Designing a minibinder against an archaeal Holliday junction resolvase

The target was a Holliday junction resolvase from Archaea: MTEFERELVRSFNISFERNQIDGIAYRIKQHRFSSQPLDVLVDSLNPDYYLGIECKSISTKKGANALYFTQHFSTDKNGTHQLERIDEFLKKSGRTGFLAIELRRGTGKPREAYILKWSKLKKRYDDDSVGFTVDELMELPQIGRDGTDYVIDPQLWRR

The binder started from this sequence: MDLEEIKELLNEMIPILMDLGAAIDASGSPELKAEIKRIKRAHRELYKAVEVEMHRRKEEEEAQ

Backbone model:
């Protein structure tokens, strides 16, 4: 479990409490008997908060830092790519999906996080792209911060 | 056999494929765009195959 996942879950649950929203965010615990498709689930009767979230943390260094469909995702023993498994889970559960991406720029630099809607991510994957450059990621909606918490705003992932 | 070394070589190809894709996009040639997509897909499929082989070898080691 990454620090980013923990911070994001905390931020959702704090936002729910502060705004009196009936919702709960939690991380999916890894199990030895099944592959878990996603890092974070959010449950609510409000469809804006019925979510499946995959988290990636990328350390930006000079040169070719990017999100790669090969390096940053896994393939299971049956040859099924992680994004394909997640896509199936989102379709079956009816959850809205996105990739939450943290860019770590090094010591003393502010943390940046972005939301990549699942439809855009999957389309890029299905078009046989190698991934997203850091420049492309920085054009995505940014998740704001308030102290140590992320500012949770459904406009970031709403259609 | 060193599957990790093969993965490292496949990872080294990624920046080249990105640069090539950008140059081909700038060319405006639909045929070149189609061909680079085939190469990128083949690269991804080889990467997957390497990972499947790593799973197979791990399972064989655990069965011994």
């Amino acid at each position: 479990m990454t620090e980013f996942e923990r911070e994001l879950v905390r931020s959702f649950n704090i936002s729910f409490e502060r705004n009196q929203i009936d919702g709960i965010a939690y991380r999916i615990k890894q199990h030895r008997f099944s592959s878990q498709p996603l890092d974070v689930l959010v449950d609510s009767l409000n469809p804006d908060y019925y979510l499946g979230i995959e988290c990636k943390s990328i350390s930006t260094k000079k040169g070719a830092n990017a999100l790669y469909f090969t390096q940053h995702f896994s393939t299971d023993k049956n040859g099924t790519h992680q994004l394909e498994r997640i896509d199936e889970f989102l379709k079956k559960s009816g959850r809205t999906g996105f990739l939450a991406i943290e860019l770590r720029r090094g010591t003393g630099k502010p943390r940046e996080a972005y939301i990549l809607k699942w439809s855009k991510l999957k389309k890029r994957y299905d078009d046989d792209s190698v991934g997203f450059t850091v420049d492309e990621l920085m054009e995505l909606p940014q998740i704001g911060r308030d102290g140590t918490d992320y500012v949770i705003d459904p406009q970031l992932w709403r259609r | 056999m060193d599957l990790e070394e093969i993965k490292e070589l496949l990872n080294e190809m990624i920046p080249i494929l990105m640069d090539l894709g950008a140059a081909i996009d700038a060319s405006g040639s639909p045929e070149l765009k189609a061909e680079i997509k085939r190469i990128k897909r083949a690269h991804r499929e080889l990467y997957k195959a390497v990972e499947v082989e790593m799973h197979r070898r791990k399972e064989e080691e655990e069965a011994q």

Every structure and binding outcome here was predicted by computation, and none came from an assay.

1. We began with two binder edits, R to V at position 41 and Y to R at position 47. R41 had formed a salt bridge with target D128, and Y47 had rested against target T70. When both were applied, predicted binding weakened sharply. The binder could no longer be placed reliably, so there were no new contacts to read. Losing a charge pair and an aromatic contact together may have been too much, and the starting design remained the parent sequence.

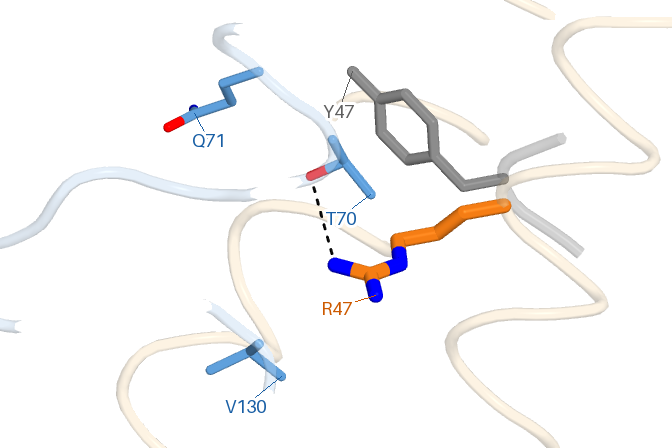
Y to R at position 47 beside target T70, Q71 and V130, with the old side chain gray, the new one orange and target residues blue. These views use one predicted model apiece and draw its polar contacts as dashes; the text goes by what most predictions agree on, which may be fewer bonds.

2. Next came N to S at position 11 and H to D at position 55. N11 had grazed target T70 and Q71, while H55 had hydrogen-bonded to the backbone of target T75 and leaned on D76 and K77. As a result of these edits, computed affinity decreased. S11 bonded to target Q71, but D55 hardly reached T75. An acid may have been unwelcome near target D76, although neither edit was tested alone.

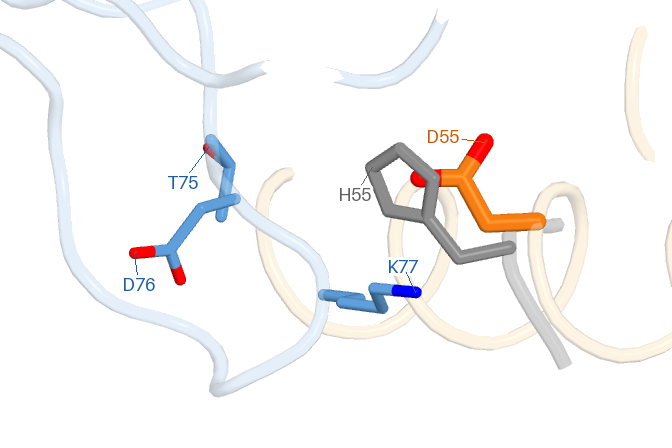
H to D at position 55, with target T75, D76 and K77.

3. This step changed M to L at position 13 and I to M at position 14, in the first helix. M13 had no lasting target contact, whereas I14 lay against target Y68 and V130. These edits were expected to raise affinity, and both entered the parent sequence. M14 kept those partners and added target Q71, while L13 stayed off the interface. Flexible methionine perhaps fitted better, but either edit could have contributed.

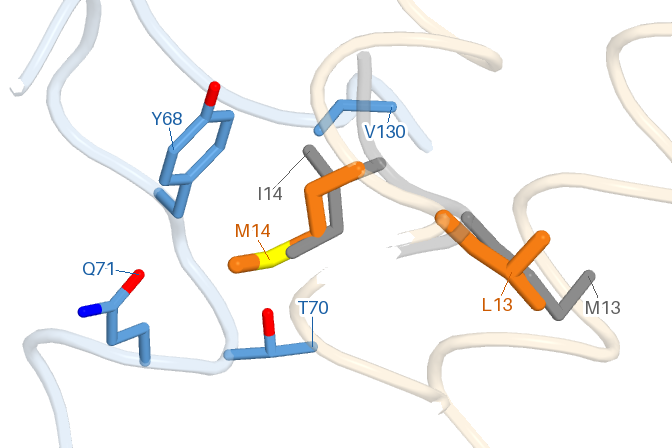
I to M at position 14 and M to L at position 13, with target Y68, Q71 and V130.

4. Then came K to M at position 48, in the second helix. The lysine had touched target T75 and H81, salt-bridged to E84 and hydrogen-bonded to Y125. When the edit was applied, modelled binding persisted about unchanged, and the parent sequence kept lysine. Methionine retained only the packing against T75 and H81, suggesting that the polar bonds brought little net benefit.

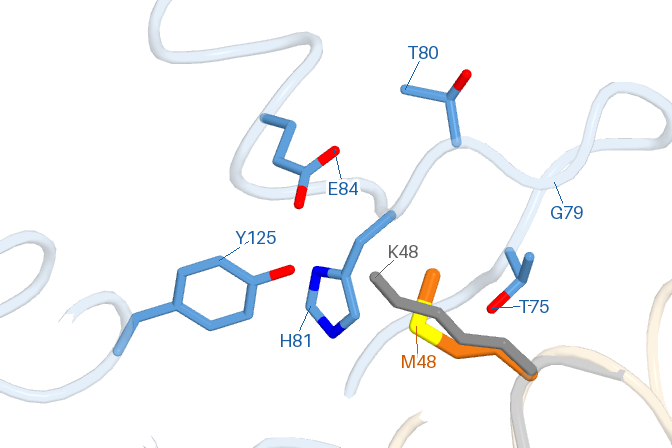
K to M at position 48, with target T75, H81, E84 and Y125.

5. The edit here was R to K at position 44. The arginine had lain against target Y125 and hydrogen-bonded to the backbones of Y125 and S129. As a result of the swap, predicted affinity fell. Lysine held on to Y125 and gained a salt bridge with target D128, but lost S129. Positive charge alone apparently could not replace arginine's broad head, which bridged two backbone sites.

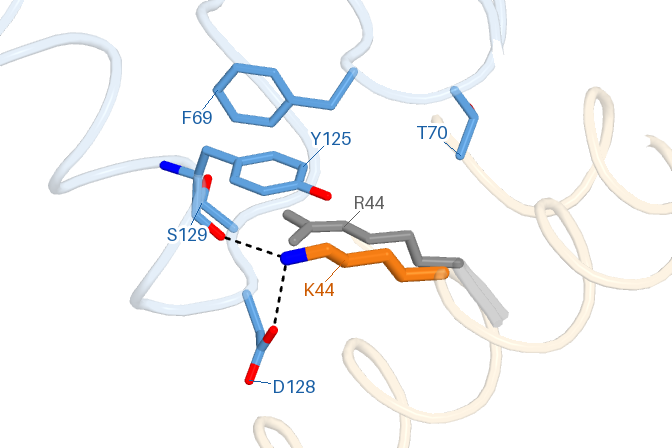
R to K at position 44, with target Y125, D128 and S129.

6. Back in the first helix, P to G at position 15 replaced a residue that only brushed target Y68. This edit was expected to lower affinity. Glycine brushed Y68 just as lightly, so the contacts did not explain the result. Its flexibility may have loosened the helix.

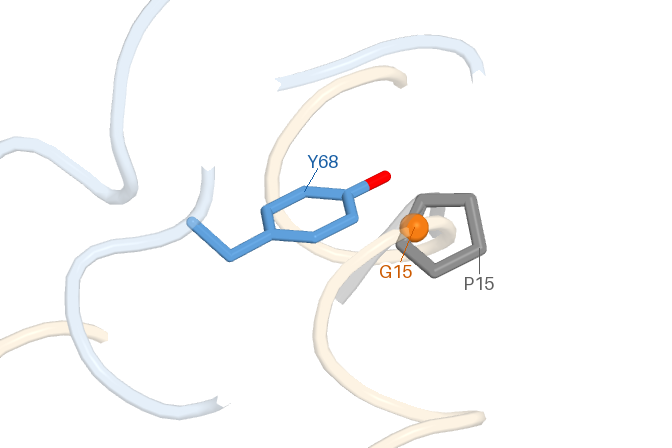
P to G at position 15, with target Y68.

7. This step paired K to H at position 37 with R to T at position 41. K37 had rested on target D127 and D128, and R41 had salt-bridged to D128. When both were applied, computed binding weakened. Both new residues hydrogen-bonded to D128, and H37 also to the D127 backbone, but the salt bridge was gone. This acidic loop seemed to prefer long, positive partners.

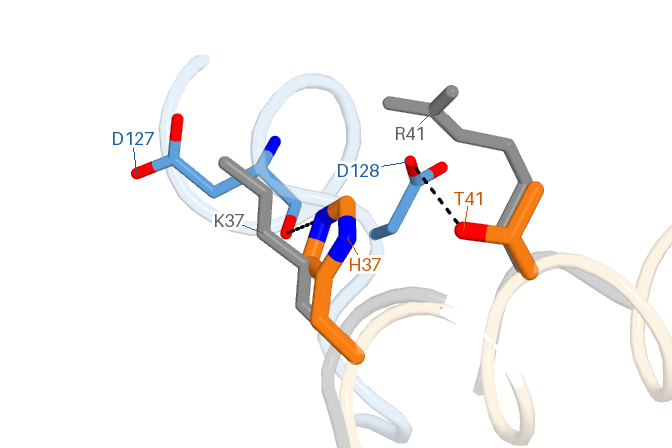
K to H at position 37 and R to T at position 41, with target D127 and D128.

8. Next were L to I at position 17, which had skimmed target V130, and Y to N at position 47, which had contacted target T70. As a result of the pair, modelled affinity decreased. I17 settled against V130 and N47 still met T70, while binder N11 and M14 lost target Q71. Removing the ring may have disturbed that patch, though the isoleucine could also have been responsible.

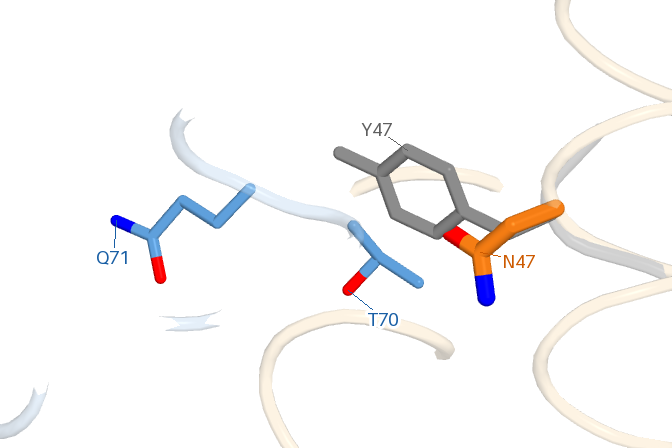
Y to N at position 47, with target T70 and Q71.

9. Here M to L at position 18 came with K to M at position 40. M18 had spread across target A66, Y68, V130, G131 and T133, and K40 had touched V130. These edits were expected to leave affinity roughly intact, and were not carried forward. L18 reached only V130 and T133, while M40 kept V130. Nonpolar contact around that valine may have sufficed, or the two effects cancelled.

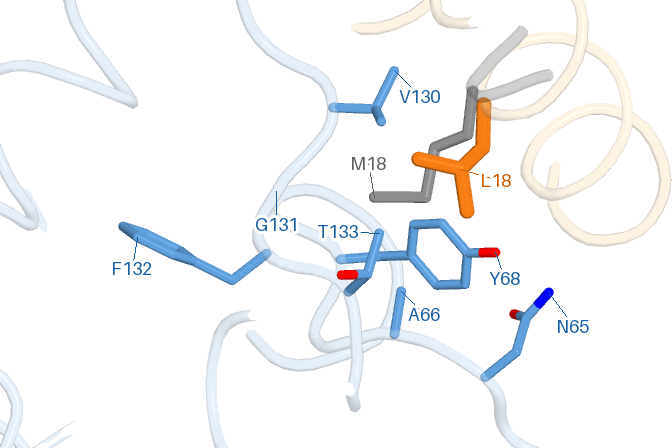
M to L at position 18, with target A66, Y68, V130, G131 and T133.

10. This step combined R to G at position 44 with K to E at position 48. R44 had bonded to the target backbone at Y125 and S129, and K48 had engaged target T75, H81, E84 and Y125. When both were applied, predicted binding weakened greatly, and no trustworthy bound arrangement emerged. Removing the arginine's bonds and placing an acid near target E84 were both plausible causes.

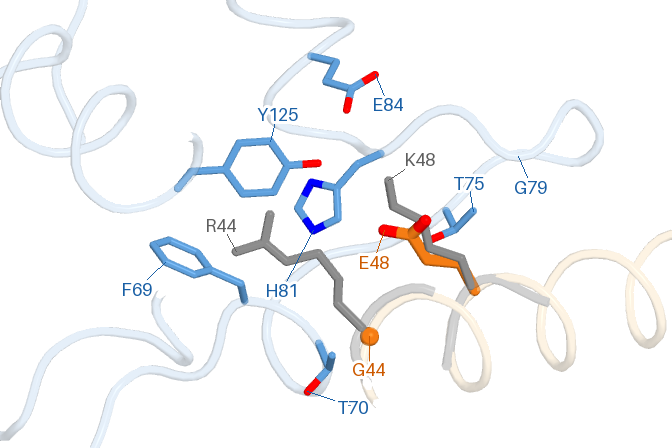
R to G at position 44 and K to E at position 48, with target T75, H81, E84 and Y125.

11. Then came E to Q at position 51, where glutamate had hydrogen-bonded to both the side chain and backbone of target T75. After this edit, computed affinity held about level, and the parent sequence stood. Glutamine kept the side-chain bond and the packing, so the charge and the backbone bond appeared dispensable.

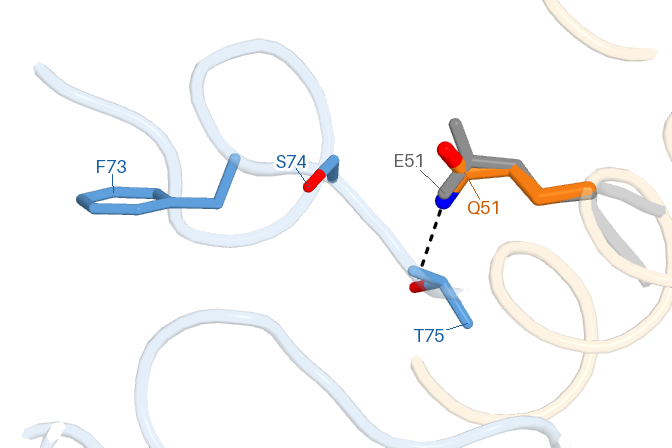
E to Q at position 51, with target F73, S74 and T75.

12. We returned to the methionine spanning target A66, Y68, V130, G131 and T133, with M to Y at position 18. This edit was expected to lower affinity. Tyrosine touched only V130 and T133, as leucine had in step 9, so lost contacts alone did not explain the drop. A bulky, rigid ring probably suited this surface less than an aliphatic chain.

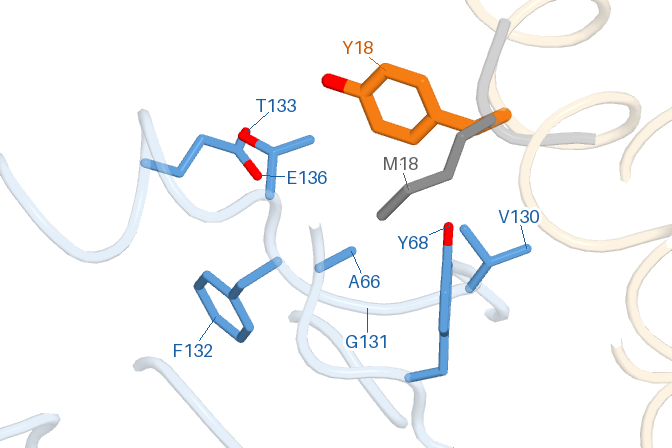
M to Y at position 18, with target A66, Y68, V130 and T133.

13. The edits here were Y to H at position 47 and V to L at position 52. Y47 had sat on target T70, and V52 had lightly met target T75, D76, K77 and G79. When both were applied, modelled binding weakened severely. H47 kept T70, and L52 pressed on K77 and G79. Binder K48 left target T75, H81 and E84 for G79. The larger leucine may have crowded this loop, but its effect could not be separated from losing tyrosine.

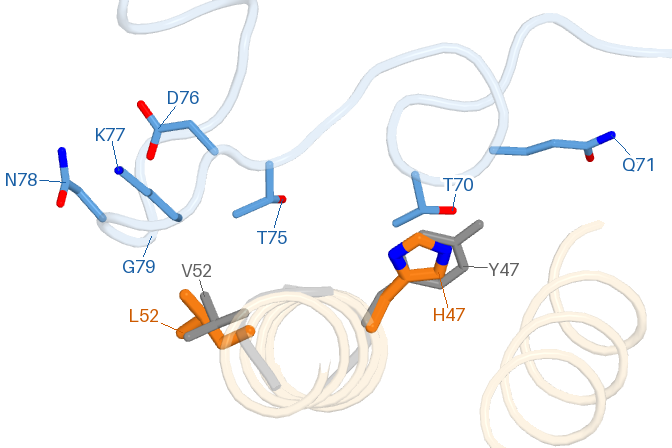
Y to H at position 47 and V to L at position 52, with target T70, T75, K77 and G79.

14. Near the binder's C-terminus, E to Q at position 59 altered a residue that had salt-bridged to target K77. Following this edit, predicted affinity was essentially steady, and the parent sequence kept glutamate. Glutamine made only glancing contact with K77. The bridge was probably worth little, as is common where water competes for the charges.

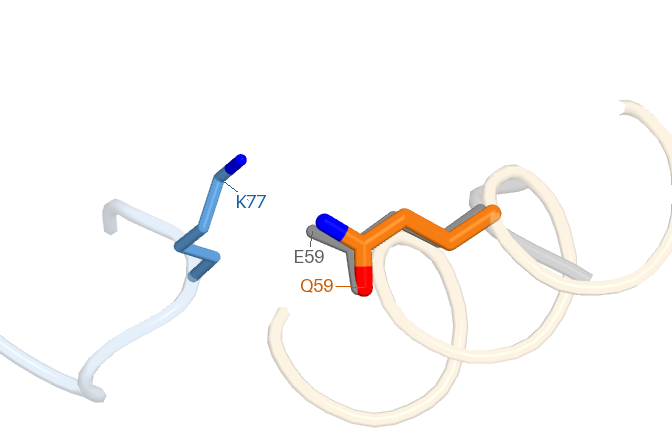
E to Q at position 59, with target K77.

15. Now R to G at position 44 came alone, replacing the side chain bonded to target Y125 and S129. This edit was expected to lower affinity steeply. Glycine lost both partners and merely grazed target T70. Together with step 5, this pointed to arginine as an anchor, though glycine may also have destabilized the helix. This edit alone could have accounted for step 10.

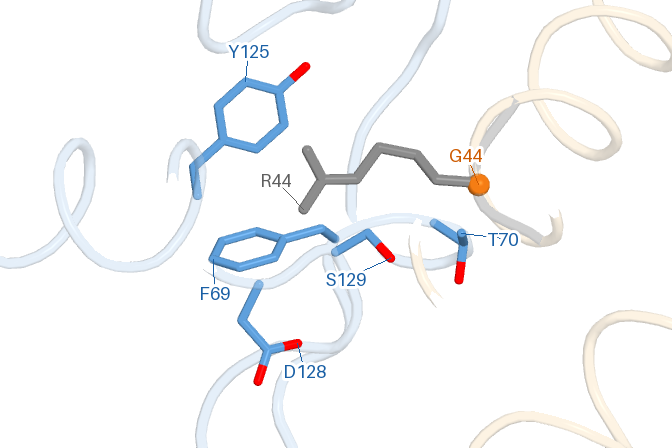
R to G at position 44, with target T70, Y125 and S129.

16. Next was V to E at position 52, where valine had sat at the fringe of target T75, D76, K77 and G79. As a result of this edit, computed affinity decreased greatly. Glutamate lay against G79, which hardly explained so large a loss. Its charge near target D76, or its extra length, may have been costly; length would also have fitted the leucine result in step 13.

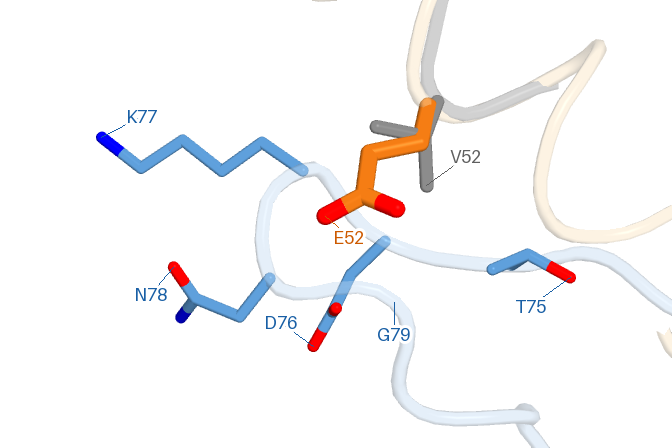
V to E at position 52, with target T75, D76, K77 and G79.

17. This step changed M to A at position 14, where methionine had touched target Y68, Q71 and V130. When it was applied, predicted binding strengthened, and alanine joined the parent sequence. A14 kept only Y68, but binder P15 now packed against target Y68 and binder Y47 against target Q71, while binder K48 lost its bond to target Y125. A small side chain may have let its neighbours settle closer. Alanine and methionine also favor helices more than isoleucine does, which could have linked this result to step 3.

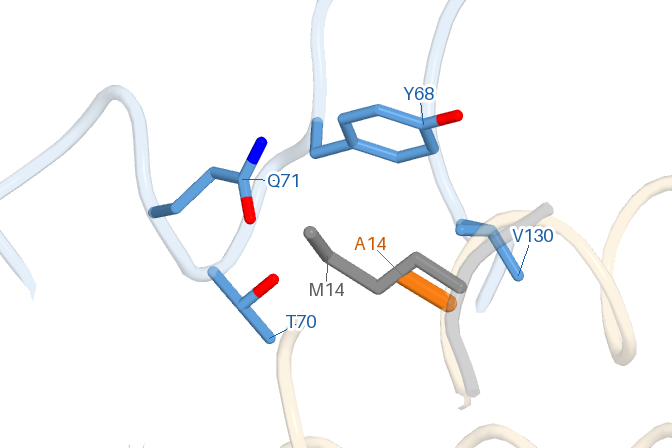
M to A at position 14, with target Y68, T70, Q71 and V130.

The best design overall carried M to L at position 13 and I to A at position 14, and was predicted to bind far better than the start: MDLEEIKELLNELAPILMDLGAAIDASGSPELKAEIKRIKRAHRELYKAVEVEMHRRKEEEEAQ

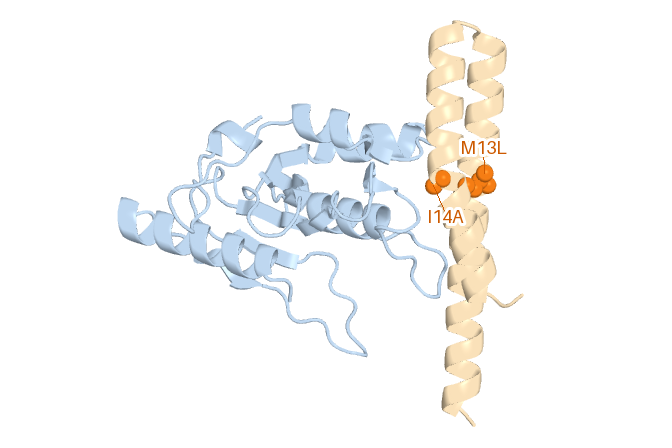
The final complex, with the target pale blue, the binder pale orange and side chains that differ from the start as orange spheres.

So what did this target want? On the binder's first helix, the predictions favored a small, helix-forming residue at position 14 beside target Y68, and an aliphatic chain at 18 over target V130 and T133. On the second, they most clearly favored arginine at 44, bonded to the target backbone at Y125 and S129. Paired edits suggested, less firmly, keeping positive residues at 37 and 41 by target D127 and D128, tyrosine at 47 on target T70, and histidine at 55 along target T75 to K77.

Neutral replacements of similar size were tolerated at binder positions 48, 51 and 59. The predictions argued against glycine at 15, tyrosine at 18, lysine or glycine at 44, and glutamate, or perhaps anything larger than valine, at 52.